The target was Regulation of nuclear pre-mRNA domain containing 1B.

Target sequence: MSSFSESALEKKLSELSNSQQSVQTLSLWLIHHRKHAGPIVSVWHRELRKAKSNRKLTFLYLANDVIQNSKRKGPEFTREFESVLVDAFSHVARKAKFRIDDTKKRKRLLISFYMIKNWVFPVSS

Starting minibinder sequence: MSKEEVRRELQRAYRNAAESYRAFLRSGGRMSPEDYERLLDRLVRFMELIAEYIAAFGPGSARFRALADYLGRIIKVVLN

This is the structural model for those sequences.
């Protein structure tokens, strides 16, 4: 595993593709560096907002993979993502509006919301 | 948009999503393409307003957490 730096993360995010392998590879690296969850989530959020519309969903897939697979390792990512995921989903939903007739993108956005909703909206039961 | 407008829009989005969801269930999942597209559009709009409200007011409201859970259940049933 390489050392963490924000510039290394920015480069890795710029190379991120929507393939399962690409998402899982970066997710593993992020989870290994979970002590840096604050800076990681901050850079992720900034880069998501700057990314082209067709890449924003992949950022949400990455966040979901990290959240789901880091649970057993500790709360670092859950805590940091909770503060930004609402804004991130709202941002992506607004950008998808210009392509409302794109059924596949709407399905993917809704599925991403389903997969991580408990982290955005903690369940009390 | 004011906080009261967000609340009003959220309630309308909830009702619209619920209406389309009930129609989906009555049809046994066999909606026309046009009705299915409207269902998806209503779900995205509902998600948008949940997110806008929580961004403006914080994630602490049990009422809005219940709405997010409801949307999640619809997504699970409709999209598998």
């Amino acid at each position: 595993m390489s050392s963490f730096s924000e510039s290394a993360l920015e480069k890795k995010l710029s190379e991120l593709s929507n393939s399962q392998q690409s998402v899982q590879t970066l997710s593993l690296w992020l989870i290994h560096h979970r002590k840096h969850a604050g800076p990681i989530v901050s850079v992720w959020h900034r880069e998501l907002r700057k990314a082209k519309s067709n890449r924003k969903l992949t950022f949400l897939y990455l966040a979901n993979d990290v959240i789901q697979n880091s649970k057993r390792k500790g709360p670092e990512f859950t805590r940091e993502f909770e503060s930004v995921l609402v804004d991130a989903f709202s941002h992506v939903a607004r950008k998808a509006k210009f392509r409302i007739d794109d059924t596949k993108k709407r399905k993917r956005l809704l599925i991403s919301f389903y997969m991580i909703k408990n982290w955005v909206f903690p369940v009390s039961s | 948009m004011s906080k009261e407008e967000v609340r009003r829009e959220l309630q309308r989005a909830y009702r619209n999503a619920a209406e389309s969801y009930r129609a989906f269930l009555r049809s046994g999942g066999r909606m026309s393409p046009e009705d299915y597209e409207r269902l998806l559009d209503r779900l995205v709009r509902f998600m948008e307003l949940i997110a806008e409200y929580i961004a403006a007011f914080g994630p602490g409201s049990a009422r809005f957490r219940a709405l997010a859970d409801y949307l999640g259940r619809i997504i699970k049933v409709v999209l598998n």

All structures and changes in binding described here came from computation, not from measurement.

## Variant 1: L40V/R65Q/I75L

The starting design served as the first reference. Its Leu40, in helix 2, lay against target Lys107. In helix 3, Arg65 grazed target Phe121 and Ser124, while Ile75 rested on target Leu110, Phe113 and Tyr114.

The variant was predicted to bind much more weakly and could not be placed reliably on the target. Reshaping two hydrophobic contacts may have spoiled the fit, but no single replacement could be blamed.

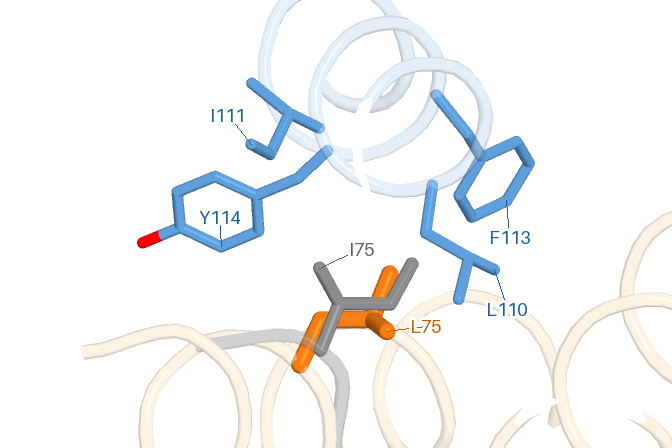
I75L beside target Leu110, Phe113 and Tyr114, with the old side chain gray, the new one orange and target residues blue. The close-ups each come from a single predicted structure, whose polar contacts are dashed; the description keeps to bonds found in a majority of the models.

## Variant 2: P59K

Pro59, in the binder's loop between helices 2 and 3, had no lasting contact with the target.

Predicted binding was improved, and this variant became the reference. Lys59 formed a salt bridge with target Glu82, although binder Met47 lost contact with target Ala93. The long, charged side chain probably helped by reaching surface that proline could not.

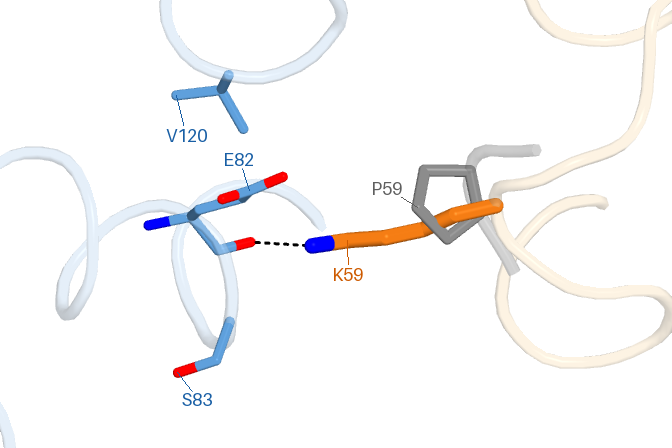
P59K with target Glu82, Ser83 and Val120.

## Variant 3: L71M

Leu71, in helix 3 of the binder, sat against target Phe113.

The replacement was predicted to be deleterious. Met71 touched the same residue, so the contacts did not explain the loss. Branched leucine may suit this aromatic neighbor better than the more flexible methionine.

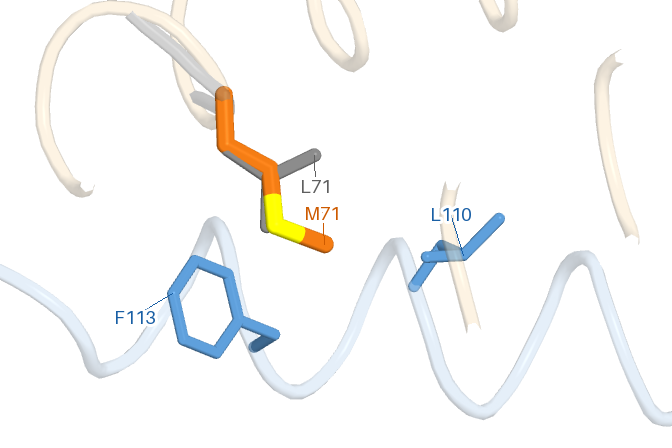
L71M with target Leu110 and Phe113.

## Variant 4: E37D/E48Q/A55K

In binder helix 2, Glu37 touched and hydrogen-bonded to target Thr103 and formed a salt bridge with target Arg106. Glu48 lay against target Arg94, and Ala55 had no regular partner.

This variant was predicted to bind more tightly and became the reference. Asp37 kept only the hydrogen bond, Gln48 hydrogen-bonded to the target backbone at Ala93 and Ala96, and Lys55 leaned on target Arg94 despite their like charges. The added contacts may have outweighed those lost, though the three contributions were not separated.

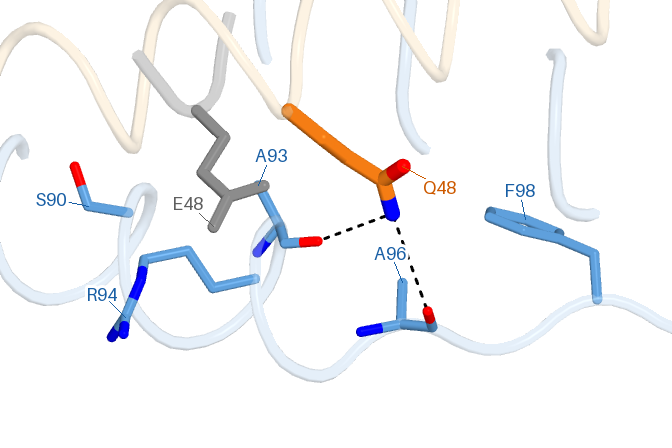
E48Q with target Ala93, Arg94 and Ala96.

## Variant 5: A51Y/K59W/L71V

Binder Ala51, in helix 2, sat against target Ser90 and Arg94. Lys59 now touched target Val86 and Phe121, and Leu71 met target Phe113.

Predicted binding was sharply reduced, and no dependable model of the complex emerged. A tyrosine ring may not have fitted where alanine's methyl group had been, although the other replacements could also have contributed.

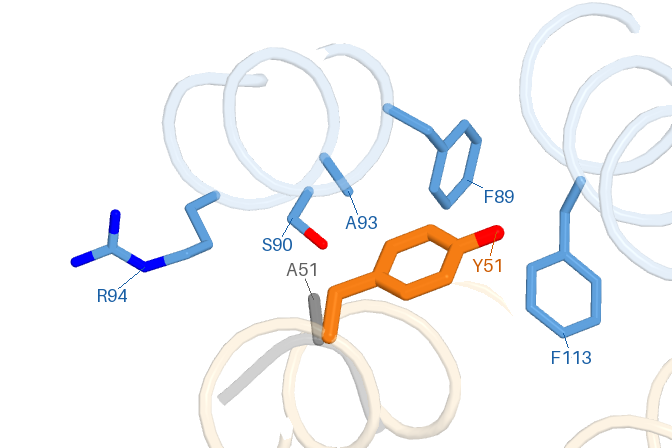
A51Y, overlaid on the reference pose, with target Phe89, Ser90 and Arg94.

## Variant 6: K59A/A68F/I75T

The binder's Lys59 touched target Val86 and Phe121. In helix 3, Ala68 met target Lys117, and Ile75 covered target Leu110, Phe113 and Tyr114.

The combination was predicted to be strongly deleterious, leaving the binder's position uncertain. A lost loop contact, crowding by Phe68 and a polar threonine on a hydrophobic patch were all plausible causes.

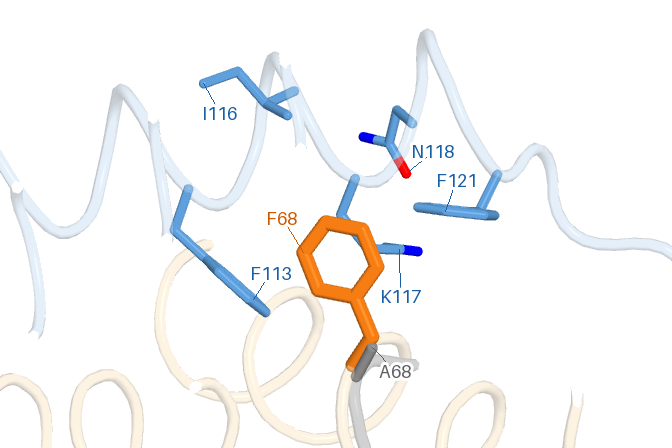
A68F, overlaid on the reference pose, with target Phe113, Lys117 and Phe121.

## Variant 7: F64Y/L79K

Near opposite ends of binder helix 3, Phe64 touched target Phe121, and Leu79 touched target Lys107 and Ile111.

The variant was predicted to bind more weakly. Tyr64 kept its partner, while Lys79 still met target Ile111 and made a backbone hydrogen bond with target Lys107. Packing shifted along helix 2, where Gln48 lost its hydrogen bonds to the target backbone. That loss, or a charge beside hydrophobic Ile111, may have been responsible.

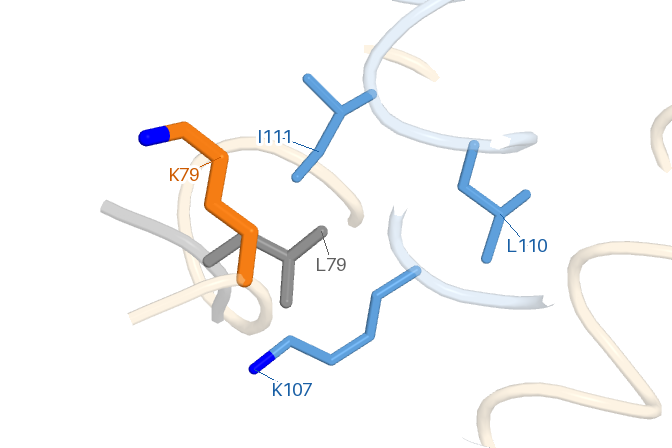
L79K with target Lys107, Leu110 and Ile111.

## Variant 8: I75D

This replacement changed only binder Ile75, which lay on target Leu110, Phe113 and Tyr114.

Predicted binding was reduced. The binder adopted a different pose, with Asp75 forming a salt bridge to target Lys117. The new charge pair apparently did not repay the lost hydrophobic packing.

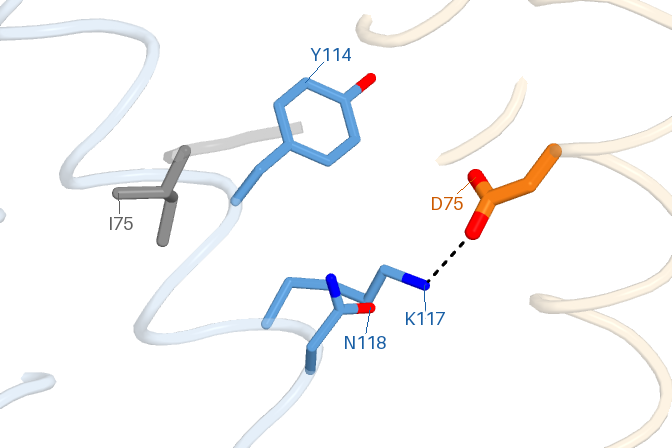
I75D, with the reference binder overlaid on the new pose, near target Tyr114, Lys117 and Asn118.

## Variant 9: K55R/K59A

Binder Lys55 rested against the like-charged target Arg94, and Lys59 against target Val86 and Phe121.

Together the replacements were predicted to be deleterious. Arg55 stayed near target Arg94 without packing against it, and Ala59 made no persistent contact. The variant thus seemed to give up useful packing while keeping the repulsion.

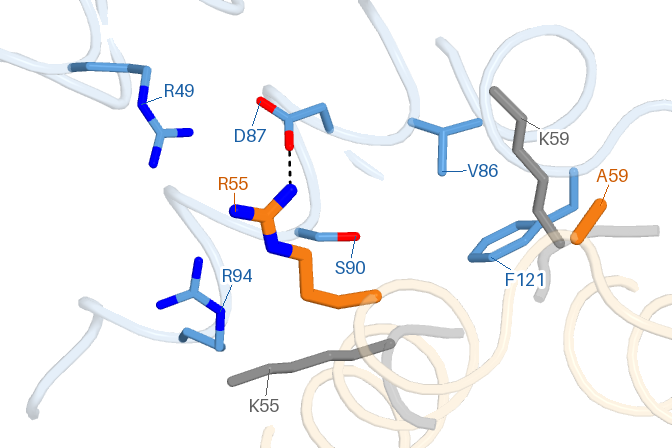
K55R/K59A with target Val86, Asp87, Arg94 and Phe121.

## Variant 10: A51E/G72L/I75M

Binder Ala51 met target Ser90 and Arg94. In helix 3, Gly72 only brushed target Phe113 and Tyr114, while Ile75 contacted both, along with target Leu110.

Much weaker binding was predicted, with no trustworthy pose. Larger side chains at two very small positions may have held the helices away from the target, though Met75 could have shared the blame.

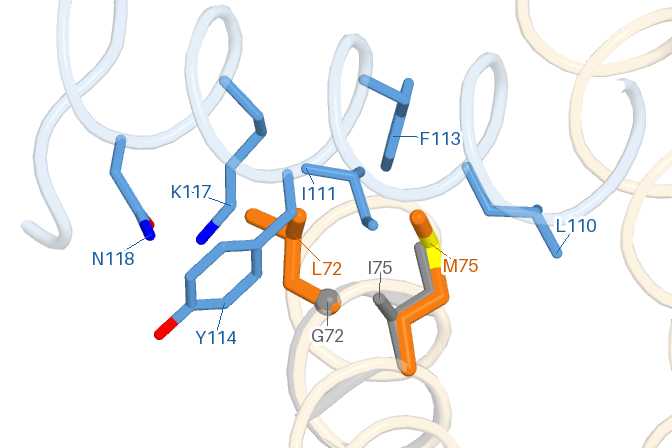
G72L/I75M, overlaid on the reference pose, with target Leu110, Phe113 and Tyr114.

## Variant 11: M47A/F64A

Met47, in binder helix 2, reached target Phe89, Leu109 and Phe113. Phe64 lay against target Phe121.

This variant was predicted to bind much more tightly and took over as the reference. Ala47 still touched target Phe89 and Phe113, whereas Ala64 hardly reached the target. Binder Tyr36 and Leu40 gained contact with target Thr103, and Val44 with target Leu109, although Val44 left target Phe98 and Gln48 lost its hydrogen bonds to the target backbone. Removing bulk may have let helix 2 seat better, but neither replacement was tested alone.

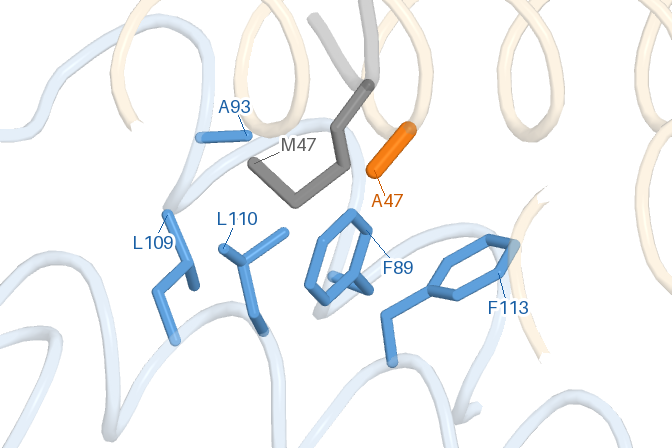
M47A with target Phe89, Leu109 and Phe113.

## Variant 12: D37Q/V44L/Q48E

Along binder helix 2, Asp37 hydrogen-bonded to target Thr103, Val44 touched target Arg106, Leu109 and Leu110, and Gln48 lay on target Ala93 and Arg94.

The set was predicted to be beneficial and was carried forward as the reference. Gln37 touched and hydrogen-bonded to both Thr103 and Arg106 of the target. Leu44 and the restored Glu48 kept their predecessors' partners, while Leu40 lost target Thr103 and Lys107. Glutamine's longer reach and leucine's larger hydrophobic surface may both have helped.

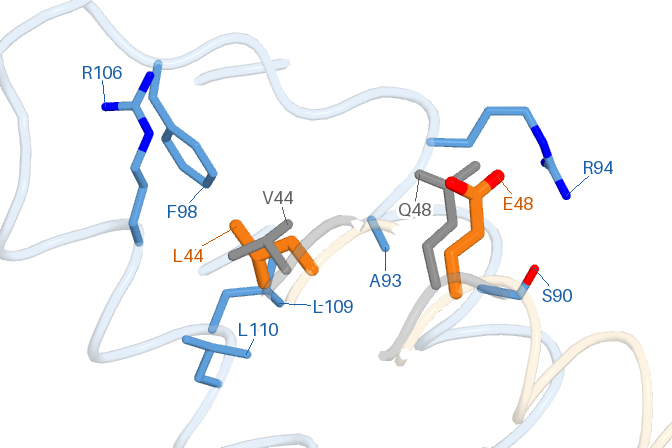
V44L/Q48E with target Ala93, Arg94, Arg106, Leu109 and Leu110.

## Variant 13: I75A

In this reference, binder Ile75 rested on target Leu110 and Tyr114.

With alanine there, predicted binding was reduced. Ala75 reached only target Leu110, and binder Leu79 lost target Ile111. Since no charge was introduced, the result suggested that isoleucine's hydrophobic bulk itself mattered.

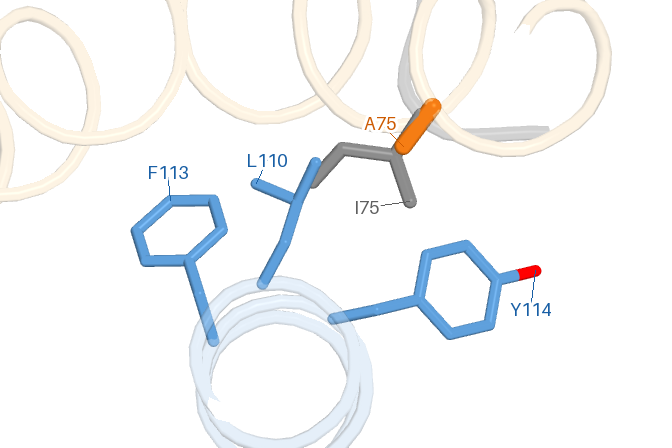
I75A with target Leu110, Phe113 and Tyr114.

## Variant 14: E48W/A51H

Binder Glu48 touched target Ala93 and Arg94, and Ala51, a helical turn away, touched target Ser90.

The pair was predicted to be highly deleterious. Trp48 lay on target Ser90 and Ala93, hydrogen-bonding to the serine, and His51 met target Val86, Phe89, Ser90 and Phe113. Despite some gains elsewhere, binder Glu52 lost its salt bridge to target Arg94, Ile50 left target Phe113, and Lys55 no longer packed against target Asp87. The two rings probably disturbed the seating of helix 2.

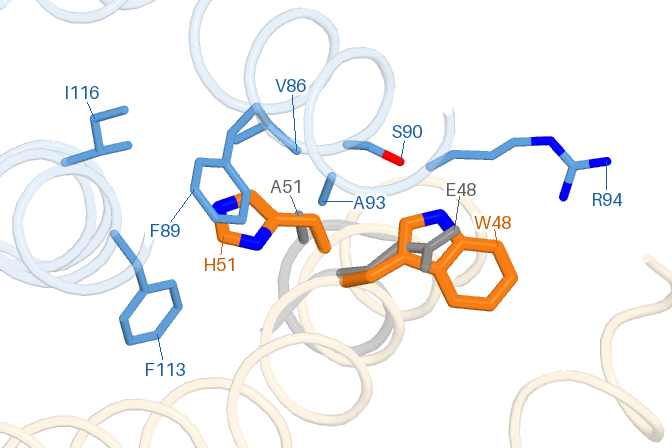
E48W/A51H with target Val86, Phe89, Ser90, Ala93 and Phe113.

## Variant 15: K55E/K59P/G72E

Binder Lys55 lay on target Val86 and formed a salt bridge with target Asp87. Lys59 paired with target Glu82 and touched target Val120, while Gly72 skimmed target Tyr114 and Lys117.

Predicted binding was greatly reduced. Glu55 hydrogen-bonded to the backbone of target Asp87 but brought like charges together, and Pro59 made only glancing contact. Glu72 gained packing and a salt bridge to target Lys117, apparently too little to offset losing both lysines beside the target's acidic residues.

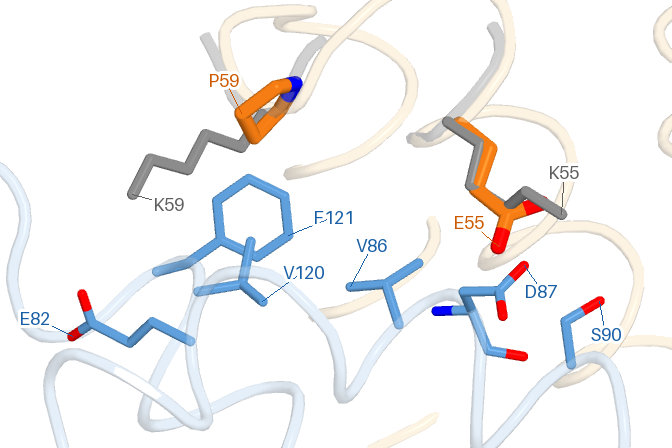
K55E/K59P with target Glu82, Val86, Asp87 and Val120.

## Variant 16: L44F/L71F/I75E

Binder Leu44 contacted target Arg106, Leu109 and Leu110. Leu71 met target Phe113, and Ile75 met target Leu110 and Tyr114.

The variant was predicted to bind far more weakly, and its placement was unresolved. Glutamate probably suited the hydrophobic patch poorly, as aspartate had, and the two phenylalanines may have added crowding.

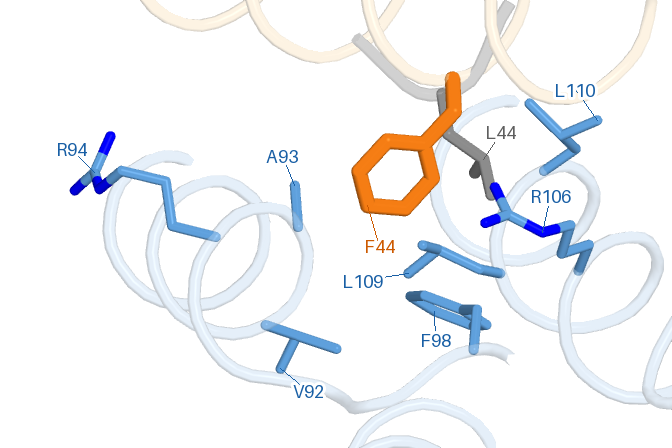
L44F with target Phe98, Arg106, Leu109 and Leu110.

## Variant 17: A51L

Binder Ala51, which sat against target Ser90, was now replaced on its own.

The change was predicted to be strongly deleterious. Leu51 reached target Val86, Phe89 and Phe113, but binder Glu48 lost target Ala93 and Arg94, and Ile54 lost target Val86. Even among hydrophobic partners, a larger side chain seemed to displace its neighbors. Limited room would also fit the variants carrying tyrosine, glutamate or histidine here.

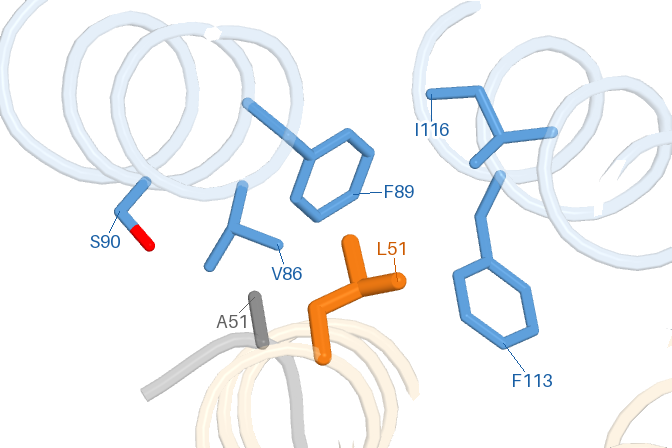
A51L with target Val86, Phe89, Ser90 and Phe113.

## Variant 18: E48R/K55L/K76G

Binder Glu48 lay on target Ala93 and Arg94, and Lys55 touched target Val86 and paired with target Asp87. Lys76, in helix 3, rested on target Tyr114.

Predicted binding was essentially unchanged, so the reference was retained. Arg48 and Leu55 preserved the packing, though the salt bridge and the contact at position 76 disappeared, and binder Leu44 gained target Phe98. Packing may have mattered more than charge at 48 and 55, or opposing effects may have canceled.

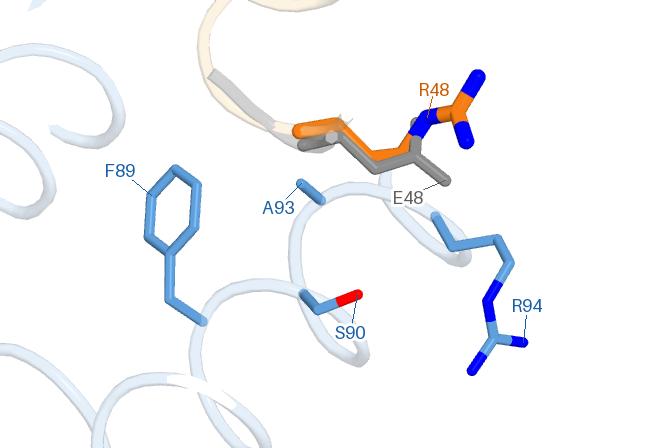
E48R with target Ser90, Ala93 and Arg94.

## What the predictions favored

The best design was variant 12, predicted to bind much more tightly than the start. It carried E37Q/V44L/M47A/A55K/P59K/F64A.

Final sequence: MSKEEVRRELQRAYRNAAESYRAFLRSGGRMSPEDYQRLLDRLLRFAELIAEYIKAFGKGSARARALADYLGRIIKVVLN

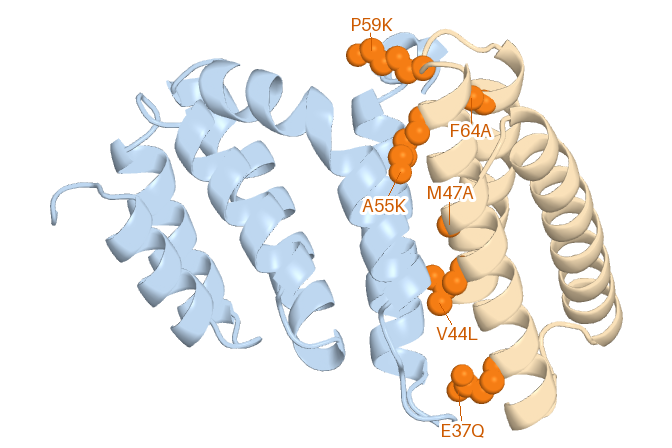
The final complex, with the target pale blue, the binder pale orange and side chains that differ from the start as orange spheres.

The predictions favored medium-sized aliphatic side chains over the target's Leu109, Leu110, Ile111, Phe113 and Tyr114, supplied by binder Leu44, Leu71, Ile75 and Leu79. Single replacements supported Leu71 and Ile75 most directly. Small residues were favored where helix 2 passed target Phe89 and Ser90: alanine at 51, and probably at 47, whose effect was not separated from that of Ala64.

Around this core, the favored binder had Gln37 hydrogen-bonding to target Thr103 and Arg106, and Lys55 and Lys59 facing target Asp87 and Glu82. Among these, only Lys59 earned its predicted benefit alone, and positions 48 and 55 appeared to accept several side chains.

The predictions argued against enlarging Ala51, shrinking Ile75 or making it acidic, and exchanging Leu71 for methionine. Less directly, they also disfavored removing Lys59 or placing an acid beside target Asp87.